# Side-chain swaps in a minibinder against a nuclear transport factor 2 family protein

The site on this nuclear transport factor 2 family protein, from an Acidobacteriota bacterium, posed a mixed chemical problem. A binder had to cover aromatic and aliphatic side chains on several strands and a short helix while accommodating the charged and polar groups among them. All structures and binding effects described here were computed, and none was measured.

Target sequence: MSRRATSARALLVVLLAGAAGGAAQEPSSAGAAADRAAEVLELERRIEAAVLRADTDFLDGVLASDFTYTHGDGWITGGAVLGVDHRAEWLASLSGRYSRREVDSQQVELHGDVAITMGRVRARSGGPPDEQRAFSFWYVRVYALRDGGWQYLSHRTVHGPVYED

Starting 68-residue binder: MISEEADRILASMKASIRRAYEYFLELDERGADPLLLGRFAKAVIDSEDAYRQLYFLFDSEEFQEAVS

Predicted starting complex, target first:
Amino acid sequence: MSRRATSARALLVVLLAGAAGGAAQEPSSAGAAADRAAEVLELERRIEAAVLRADTDFLDGVLASDFTYTHGDGWITGGAVLGVDHRAEWLASLSGRYSRREVDSQQVELHGDVAITMGRVRARSGGPPDEQRAFSFWYVRVYALRDGGWQYLSHRTVHGPVYED
Amino acid sequence: MISEEADRILASMKASIRRAYEYFLELDERGADPLLLGRFAKAVIDSEDAYRQLYFLFDSEEFQEAVS
């Protein structure tokens, strides 16, 4: 039996804001950046769990009002160019959509009040077991710090291969 | 005509993105370093987004009126 999927590896990319402070300053700017990145990754973990459960109440509370979800378009391989859900369309799509989702290889870039994450999802579609299909995708997500909280602003994807379960 | 040039730009971008995507899939299937794969995937995703932005810009009435 092959090993289970590799444990998620989160790479924390910390952008250090140069802080020329007086004597005895804490290394708070590096710690603050690490804390922000950890907040975003924790939010993303909660979002992933909520997507799998179709917890639209939680998701409604964390999505930006201008949230967009760009599906992994097959246009490179002949599919349609337009695969963007806005907020309401995306939330409505979640019930029964996935039977499994696993995230790994996460990375975070902090740019002031914007956070960009990358990662890989290995997923299985919902529905009757004989109709479920395994798939994968890599994503780029954007979070914006608004009104004192991180909001999920966008998700963009490129499809990956099918991995063995 | 500007629409012909727009078509050439989009076709050239699509061809380059397709080649990058094919290579990315090859590396992903070979089990390349996930951190490098993530950076490659982001470049492909950003390129697709740039293509989509230009696709819709070139198709917009605002752009067509501005350059007609």
């Amino acid at each position: 039996m092959s090993r289970r999927a590799t444990s998620a590896r989160a790479l924390l990319v910390v952008l250090l804001a140069g802080a020329a402070g007086g004597a005895a300053q804490e290394p708070s700017s590096a710690g603050a950046a690490a804390d922000r990145a950890a907040e975003v990754l924790e939010l993303e973990r909660r979002i992933e769990a909520a997507v799998l459960r179709a917890d639209t109440d939680f998701l409604d509370g964390v999505l930006a009002s201008d949230f967009t979800y760009t599906h992994g378009d097959g246009w490179i391989t002949g599919g349609a160019v337009l695969g963007v859900d806005h907020r309401a369309e995306w939330l409505a799509s979640l019930s029964g959509r996935y039977s499994r989702r696993e995230v790994d290889s996460q990375q975070v870039e902090l740019h002031g009040d914007v956070a960009i994450t990358m990662g890989r999802v290995r997923a299985r579609s919902g529905g009757p077991p004989d109709e479920q299909r395994a798939f994968s995708f890599w994503y780029v997500r954007v979070y914006a710090l608004r009104d004192g909280g991180w909001q999920y602003l966008s998700h963009r994807t490129v499809h990956g291969p099918v991995y063995e379960d | 005509m500007i629409s012909e040039e727009a078509d050439r730009i989009l076709a050239s971008m699509k061809a380059s993105i397709r080649r990058a995507y094919e290579y990315f899939l090859e590396l992903d299937e070979r089990g390349a370093d996930p951190l490098l794969l993530g950076r490659f995937a982001k470049a492909v995703i950003d390129s697709e987004d740039a293509y989509r932005q230009l696709y819709f810009l070139f198709d917009s009435e605002e752009f067509q009126e501005a350059v007609s």

The binder met the target with two helices. Each design was compared with the parent sequence, meaning the best one found up to that point. All swaps were in the binder.

## R52→Y

Swapping R52→Y in the second helix left predicted affinity about level. Arginine had formed a salt bridge with target D73, whereas tyrosine hydrogen-bonded to target W75 and lay against W75 and L82. The exchange appeared to be an even one and was not kept.

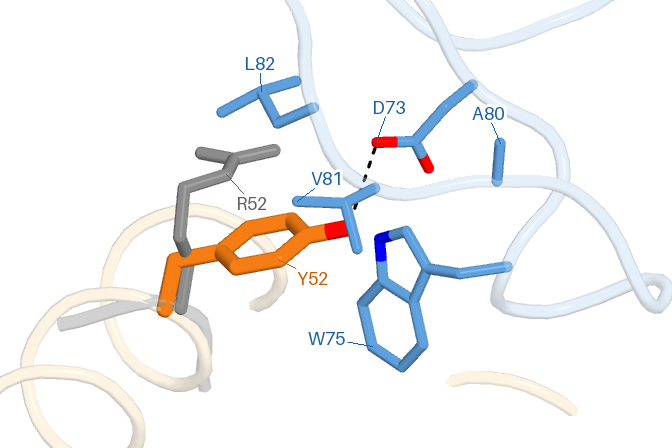
R52→Y near target D73, W75 and L82, with the old binder overlaid on the new pose, the old side chain gray, the new one orange and target residues blue. Here and below, any dashes link polar atoms that lie close in one sampled model; the description keeps to bonds found in a majority of the models.

## D28→V and G38→Y

With D28→V and G38→Y, predicted affinity fell sharply, and no reliable complex emerged. In the first helix, D28 had paired with target R120 and hydrogen-bonded to W138 and Y163, which valine cannot do. In the second, G38 had skimmed target Q107, M118 and W138, where tyrosine may have lacked room. Either swap could have been responsible.

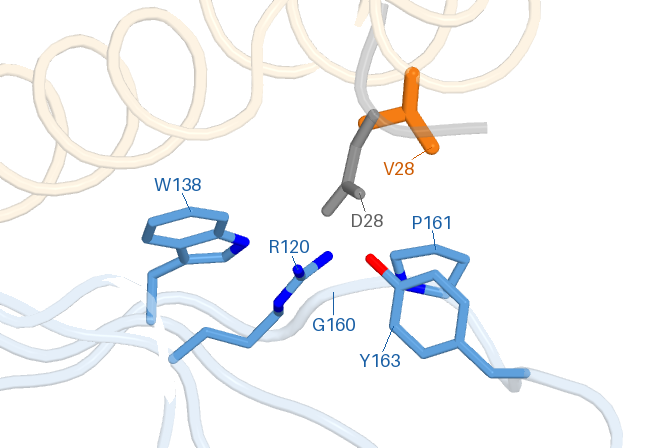
D28→V overlaid on the parent's pose, near target R120, W138 and Y163.

## F24→Y and Y51→R

The predicted effect of F24→Y with Y51→R was strongly negative, leaving the binding mode uncertain. Binder F24 had rested against target W138, and binder Y51 against target W75. Added polarity at either tryptophan may have been costly.

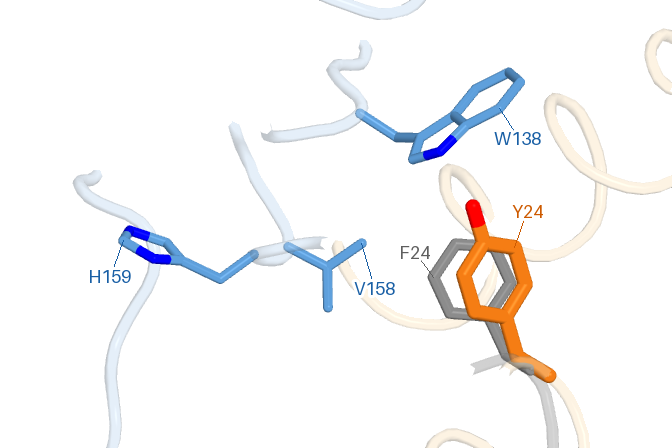
F24→Y overlaid on the parent's pose, near target W138, V158 and H159.

## L35→F and E48→Q

Together, L35→F and E48→Q raised predicted affinity. Phenylalanine retained leucine's contact and backbone hydrogen bond with target Q107. E48 had lain against target W75 and I76; glutamine stayed beside W75 and hydrogen-bonded to the target's T157 backbone. A neutral amide plausibly suited these nonpolar surroundings better than a carboxylate, although its contribution was not isolated. Both swaps entered the parent sequence.

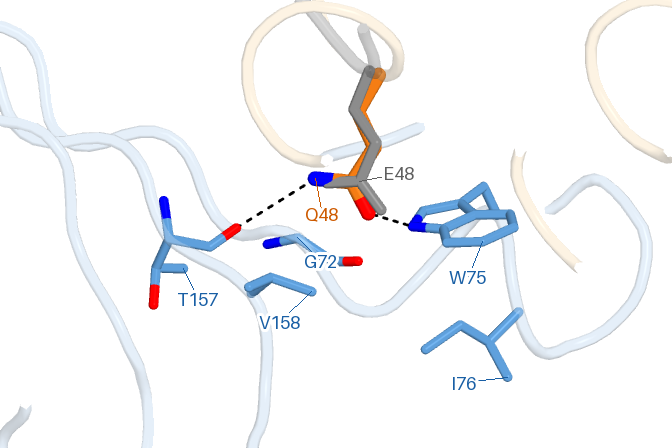
E48→Q among target W75, I76 and T157.

## K14→T and D46→E

Predicted affinity fell with K14→T and D46→E. Threonine still touched target W75 but lost lysine's hydrogen bond to its backbone. Glutamate, despite having the same charge, did not maintain aspartate's salt bridge with target R156. Side-chain length may have mattered at either position.

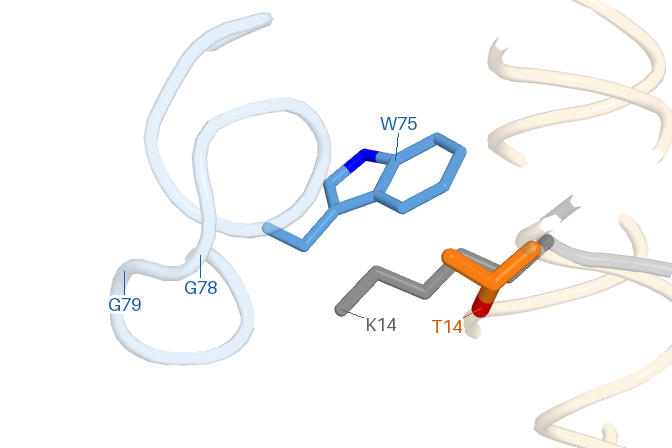
K14→T beside target W75, G78 and G79.

## F35→R and Q48→M

Combining F35→R with Q48→M had a roughly neutral predicted effect. Arginine only grazed target Q107, without the earlier backbone hydrogen bond. Methionine gave up the bond to target T157 but nestled among G72, W75, I76 and V158, so nonpolar contact may have offset the losses. Neither swap was retained.

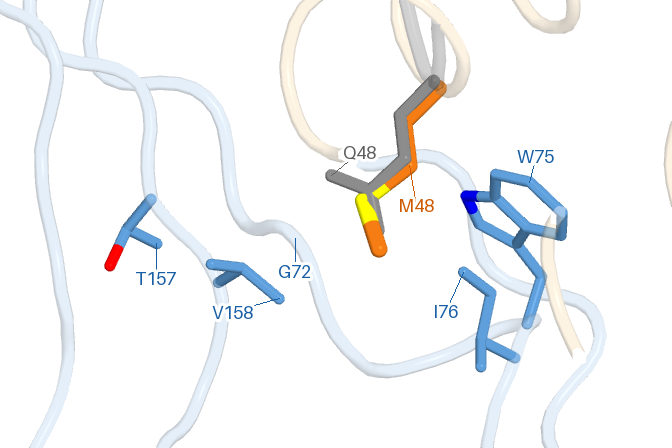
Q48→M among target G72, W75, I76 and V158.

## I17→L

The first-helix swap I17→L scarcely moved predicted affinity. Isoleucine had touched target W75, and leucine reached both W75 and I76. This patch seemed to accept either isomer, and I17 stayed.

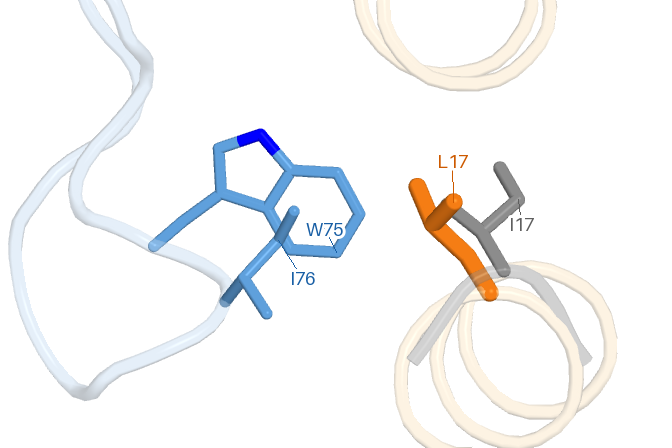
I17→L beside target W75 and I76.

## G38→A

Predicted affinity rose with G38→A alone. Where glycine had only brushed the target, the new methyl group met W138, and binder R39 gained contact with target Q107 and M118. Alanine probably filled a small gap and may also have steadied the helix. The gain came even though binder D28 lost its salt bridge to target R120 and its hydrogen bond to W138. A38 was carried forward.

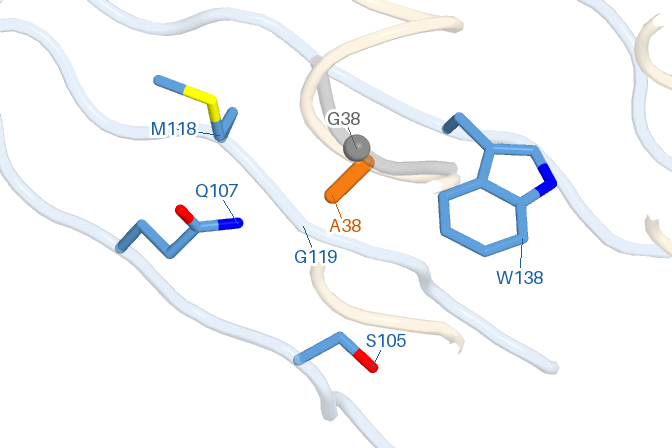
G38→A facing target Q107, M118, G119 and W138.

## Y21→V and F35→G

For Y21→V with F35→G, the predicted effect was negative. Valine touched target I76 and V158 but could not reproduce tyrosine's hydrogen bond to the H159 backbone. Glycine gave up the ring's contact with target S105 and hardly reached Q107. Removing the aromatic groups likely cost more than new contacts elsewhere could repay.

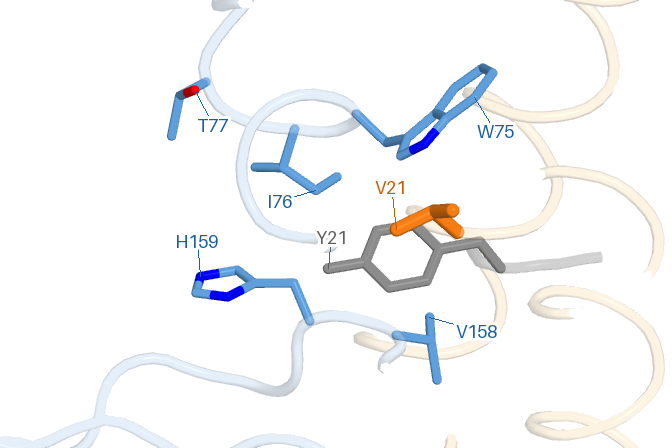
Y21→V near target I76, V158 and H159.

## R18→K and F24→L

The first-helix pair R18→K and F24→L had a positive predicted effect. Lysine remained against target I76 without arginine's hydrogen bond to its backbone, and leucine took over phenylalanine's contact with target W138. Binder L25 and D28 now also touched W138, while L37 and A38 no longer did, and D28 regained its salt bridge with target R120. The smaller leucine may have let the first helix settle closer, though the swaps were not separated. This design became the parent sequence.

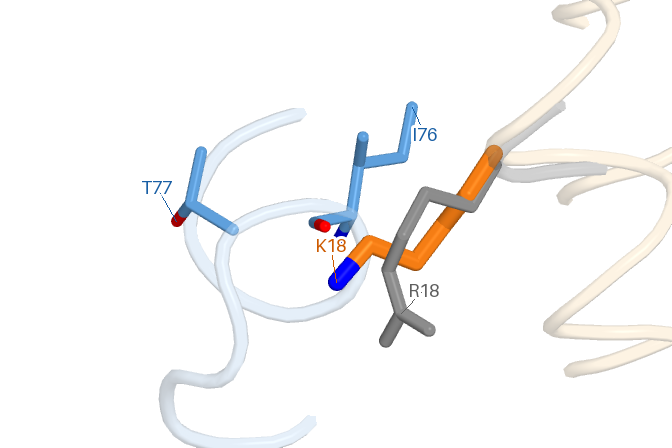
R18→K beside target I76 and T77.

## D28→K

On its own, D28→K caused a steep fall in predicted affinity, and the binder could not be placed with confidence. Aspartate had paired with target R120, hydrogen-bonded to Y163 and touched W138. A positive charge facing R120 was probably repelled, and lysine's length may have added strain.

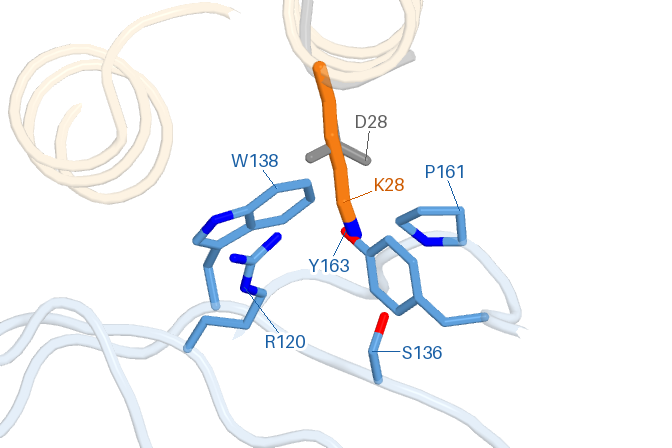
D28→K overlaid on the parent's pose, near target R120, W138 and Y163.

## L24→W and F56→M

Introducing L24→W and F56→M lowered predicted affinity. Tryptophan extended beyond target W138 to V158 and G160, but binder L25 and D28 lost contact with W138, and the D28 salt bridge to target R120 disappeared. Neither residue at binder position 56 engaged the target consistently. Bulk at position 24 was therefore the likelier cause, although an effect on the binder's fold remained possible.

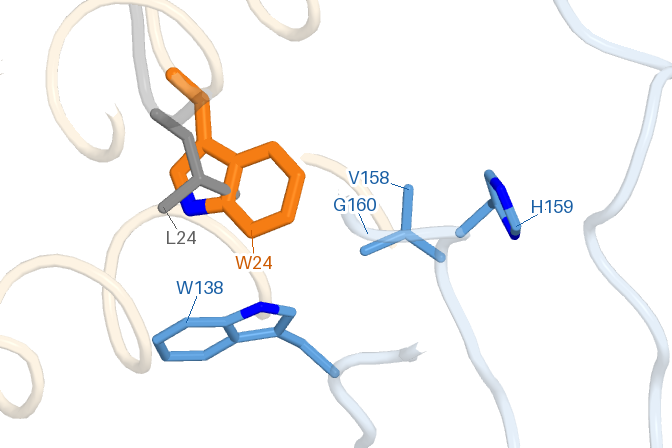
L24→W against target W138, V158 and G160.

## L24→F and Q48→T

Predicted affinity dropped a long way with L24→F and Q48→T. Phenylalanine touched target W138, but binder L25 and D28 again lost their contact with it. Threonine met target W75 and I76 without glutamine's bond to the T157 backbone. Since methionine had been tolerated without that bond, threonine's short, branched shape may have mattered, alongside the ring at position 24.

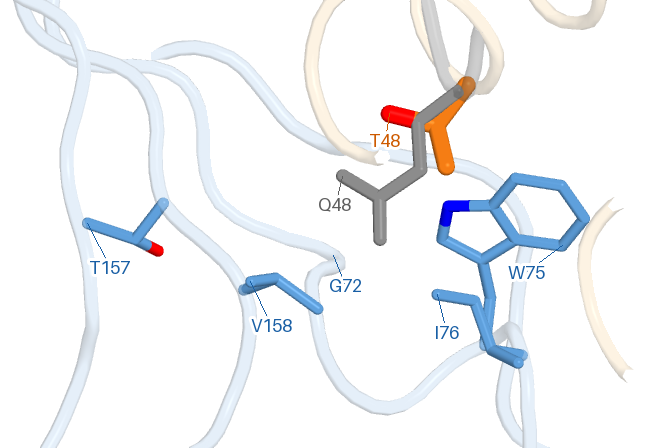
Q48→T near target W75, I76 and T157.

## Y55→F

Late in the second helix, Y55→F made little difference to predicted affinity. Tyrosine had no persistent partner, while phenylalanine reached target W75. This peripheral contact apparently added little, and Y55 was kept.

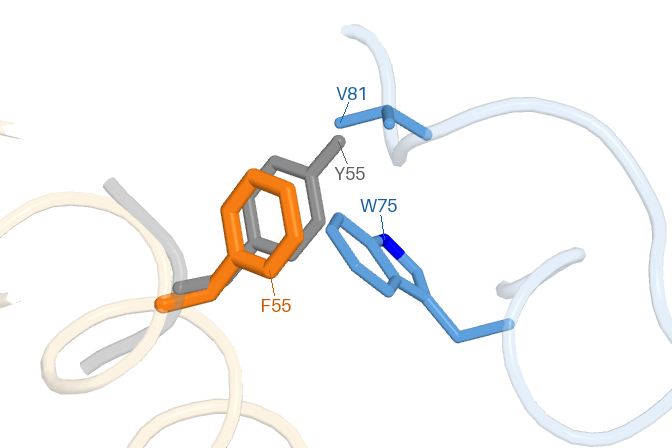
Y55→F near target W75 and V81.

## P34→S and F35→Y

The predicted effect of P34→S with F35→Y was close to neutral. Serine hydrogen-bonded to target S105, which proline had only approached. Tyrosine preserved the interactions with target S105 and Q107 and touched target A10 in place of target L15. This edge seemed tolerant of hydroxyl groups, but the parent sequence stood.

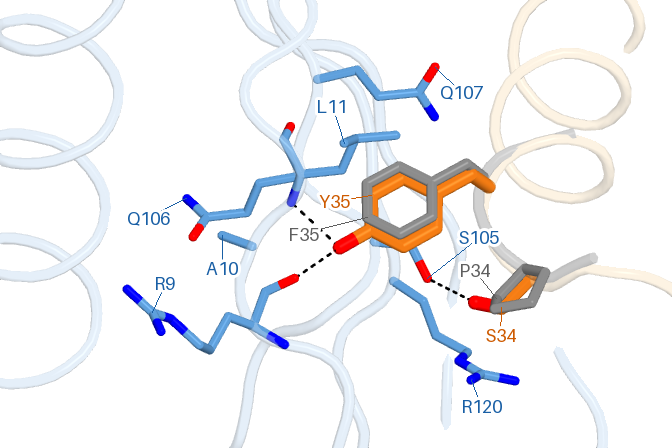
F35→Y and P34→S near target A10, S105 and Q107.

## A38→N and D46→S

With A38→N and D46→S, the predicted effect was severely negative, and no dependable arrangement was found. Alanine had sat against target G119, where a larger, polar asparagine might not fit. Serine also removed the charge that had paired with target R156, so the cause remained ambiguous.

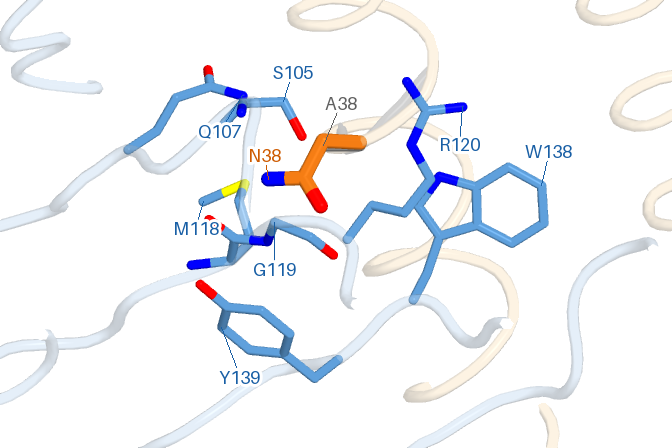
A38→N overlaid on the parent's pose, near target M118, G119 and W138.

## A38→S and K42→Y

Swapping A38→S and K42→Y sent predicted affinity far down and left the complex poorly defined. Serine introduced a hydroxyl where alanine had met target G119. Tyrosine replaced a flexible lysine that had lain across target M118 and V140. An unsatisfied polar group or a crowded ring could each have been the cause.

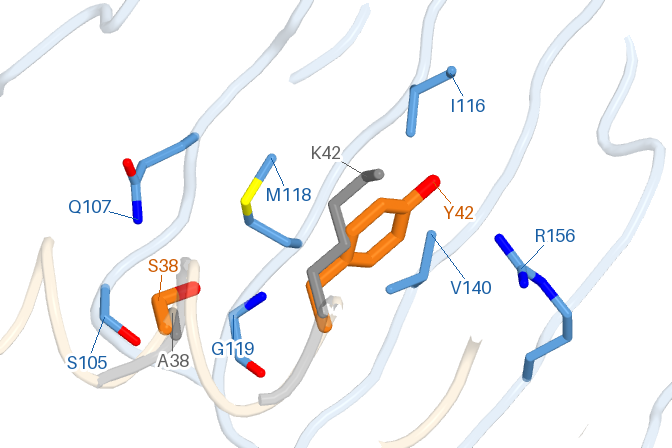
K42→Y and A38→S overlaid on the parent's pose, near target M118, G119 and V140.

## The final design

The best design was the one that added R18→K and F24→L to L35→F, E48→Q and G38→A. Its predicted affinity was far above that of the starting binder, and its interface was modelled with confidence.

Final sequence: MISEEADRILASMKASIKRAYEYLLELDERGADPFLLARFAKAVIDSQDAYRQLYFLFDSEEFQEAVS

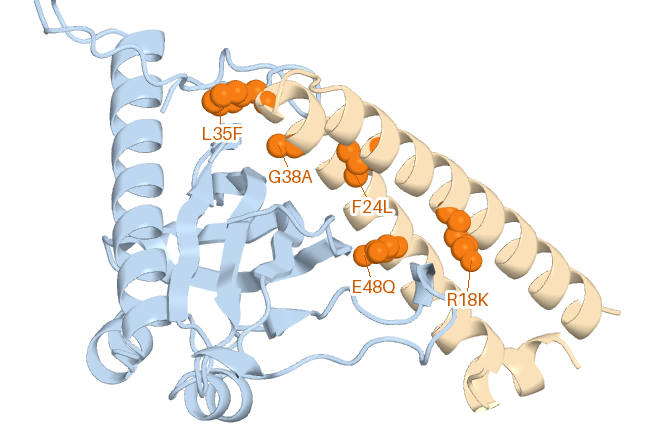
The whole final complex, with the target pale blue, the binder pale orange and side chains that differ from the start as orange spheres.

## What the predictions favored at this site

The predictions favored modestly sized nonpolar side chains around target W138, supplied by binder L24, L25 and A41, with alanine at position 38 against target G119. Binder I45, never varied, spanned target Y139, V140 and R156 to V158, while K42 lay across M118 and V140. Binder K18 and Y51 covered target I76 and W75, respectively.

Polar groups accompanied this core. Binder D28 faced target R120, binder D46 and D49 paired with target R156, and binder Y21 bonded to the target's H159 backbone. A long, neutral side chain, glutamine or methionine, appeared to suit position 48. Position 35, beside target Q107, accepted several large residues.

The clearest thing to avoid was a positive charge at position 28. Evidence from paired swaps also argued against aromatic bulk at 24, large or polar residues at 38, a ring at 42, replacing aspartate at 46, and shortening the side chains at 14, 21, 35 or 48. Extra contacts around target W75 from positions 17, 52 and 55 brought no clear predicted gain.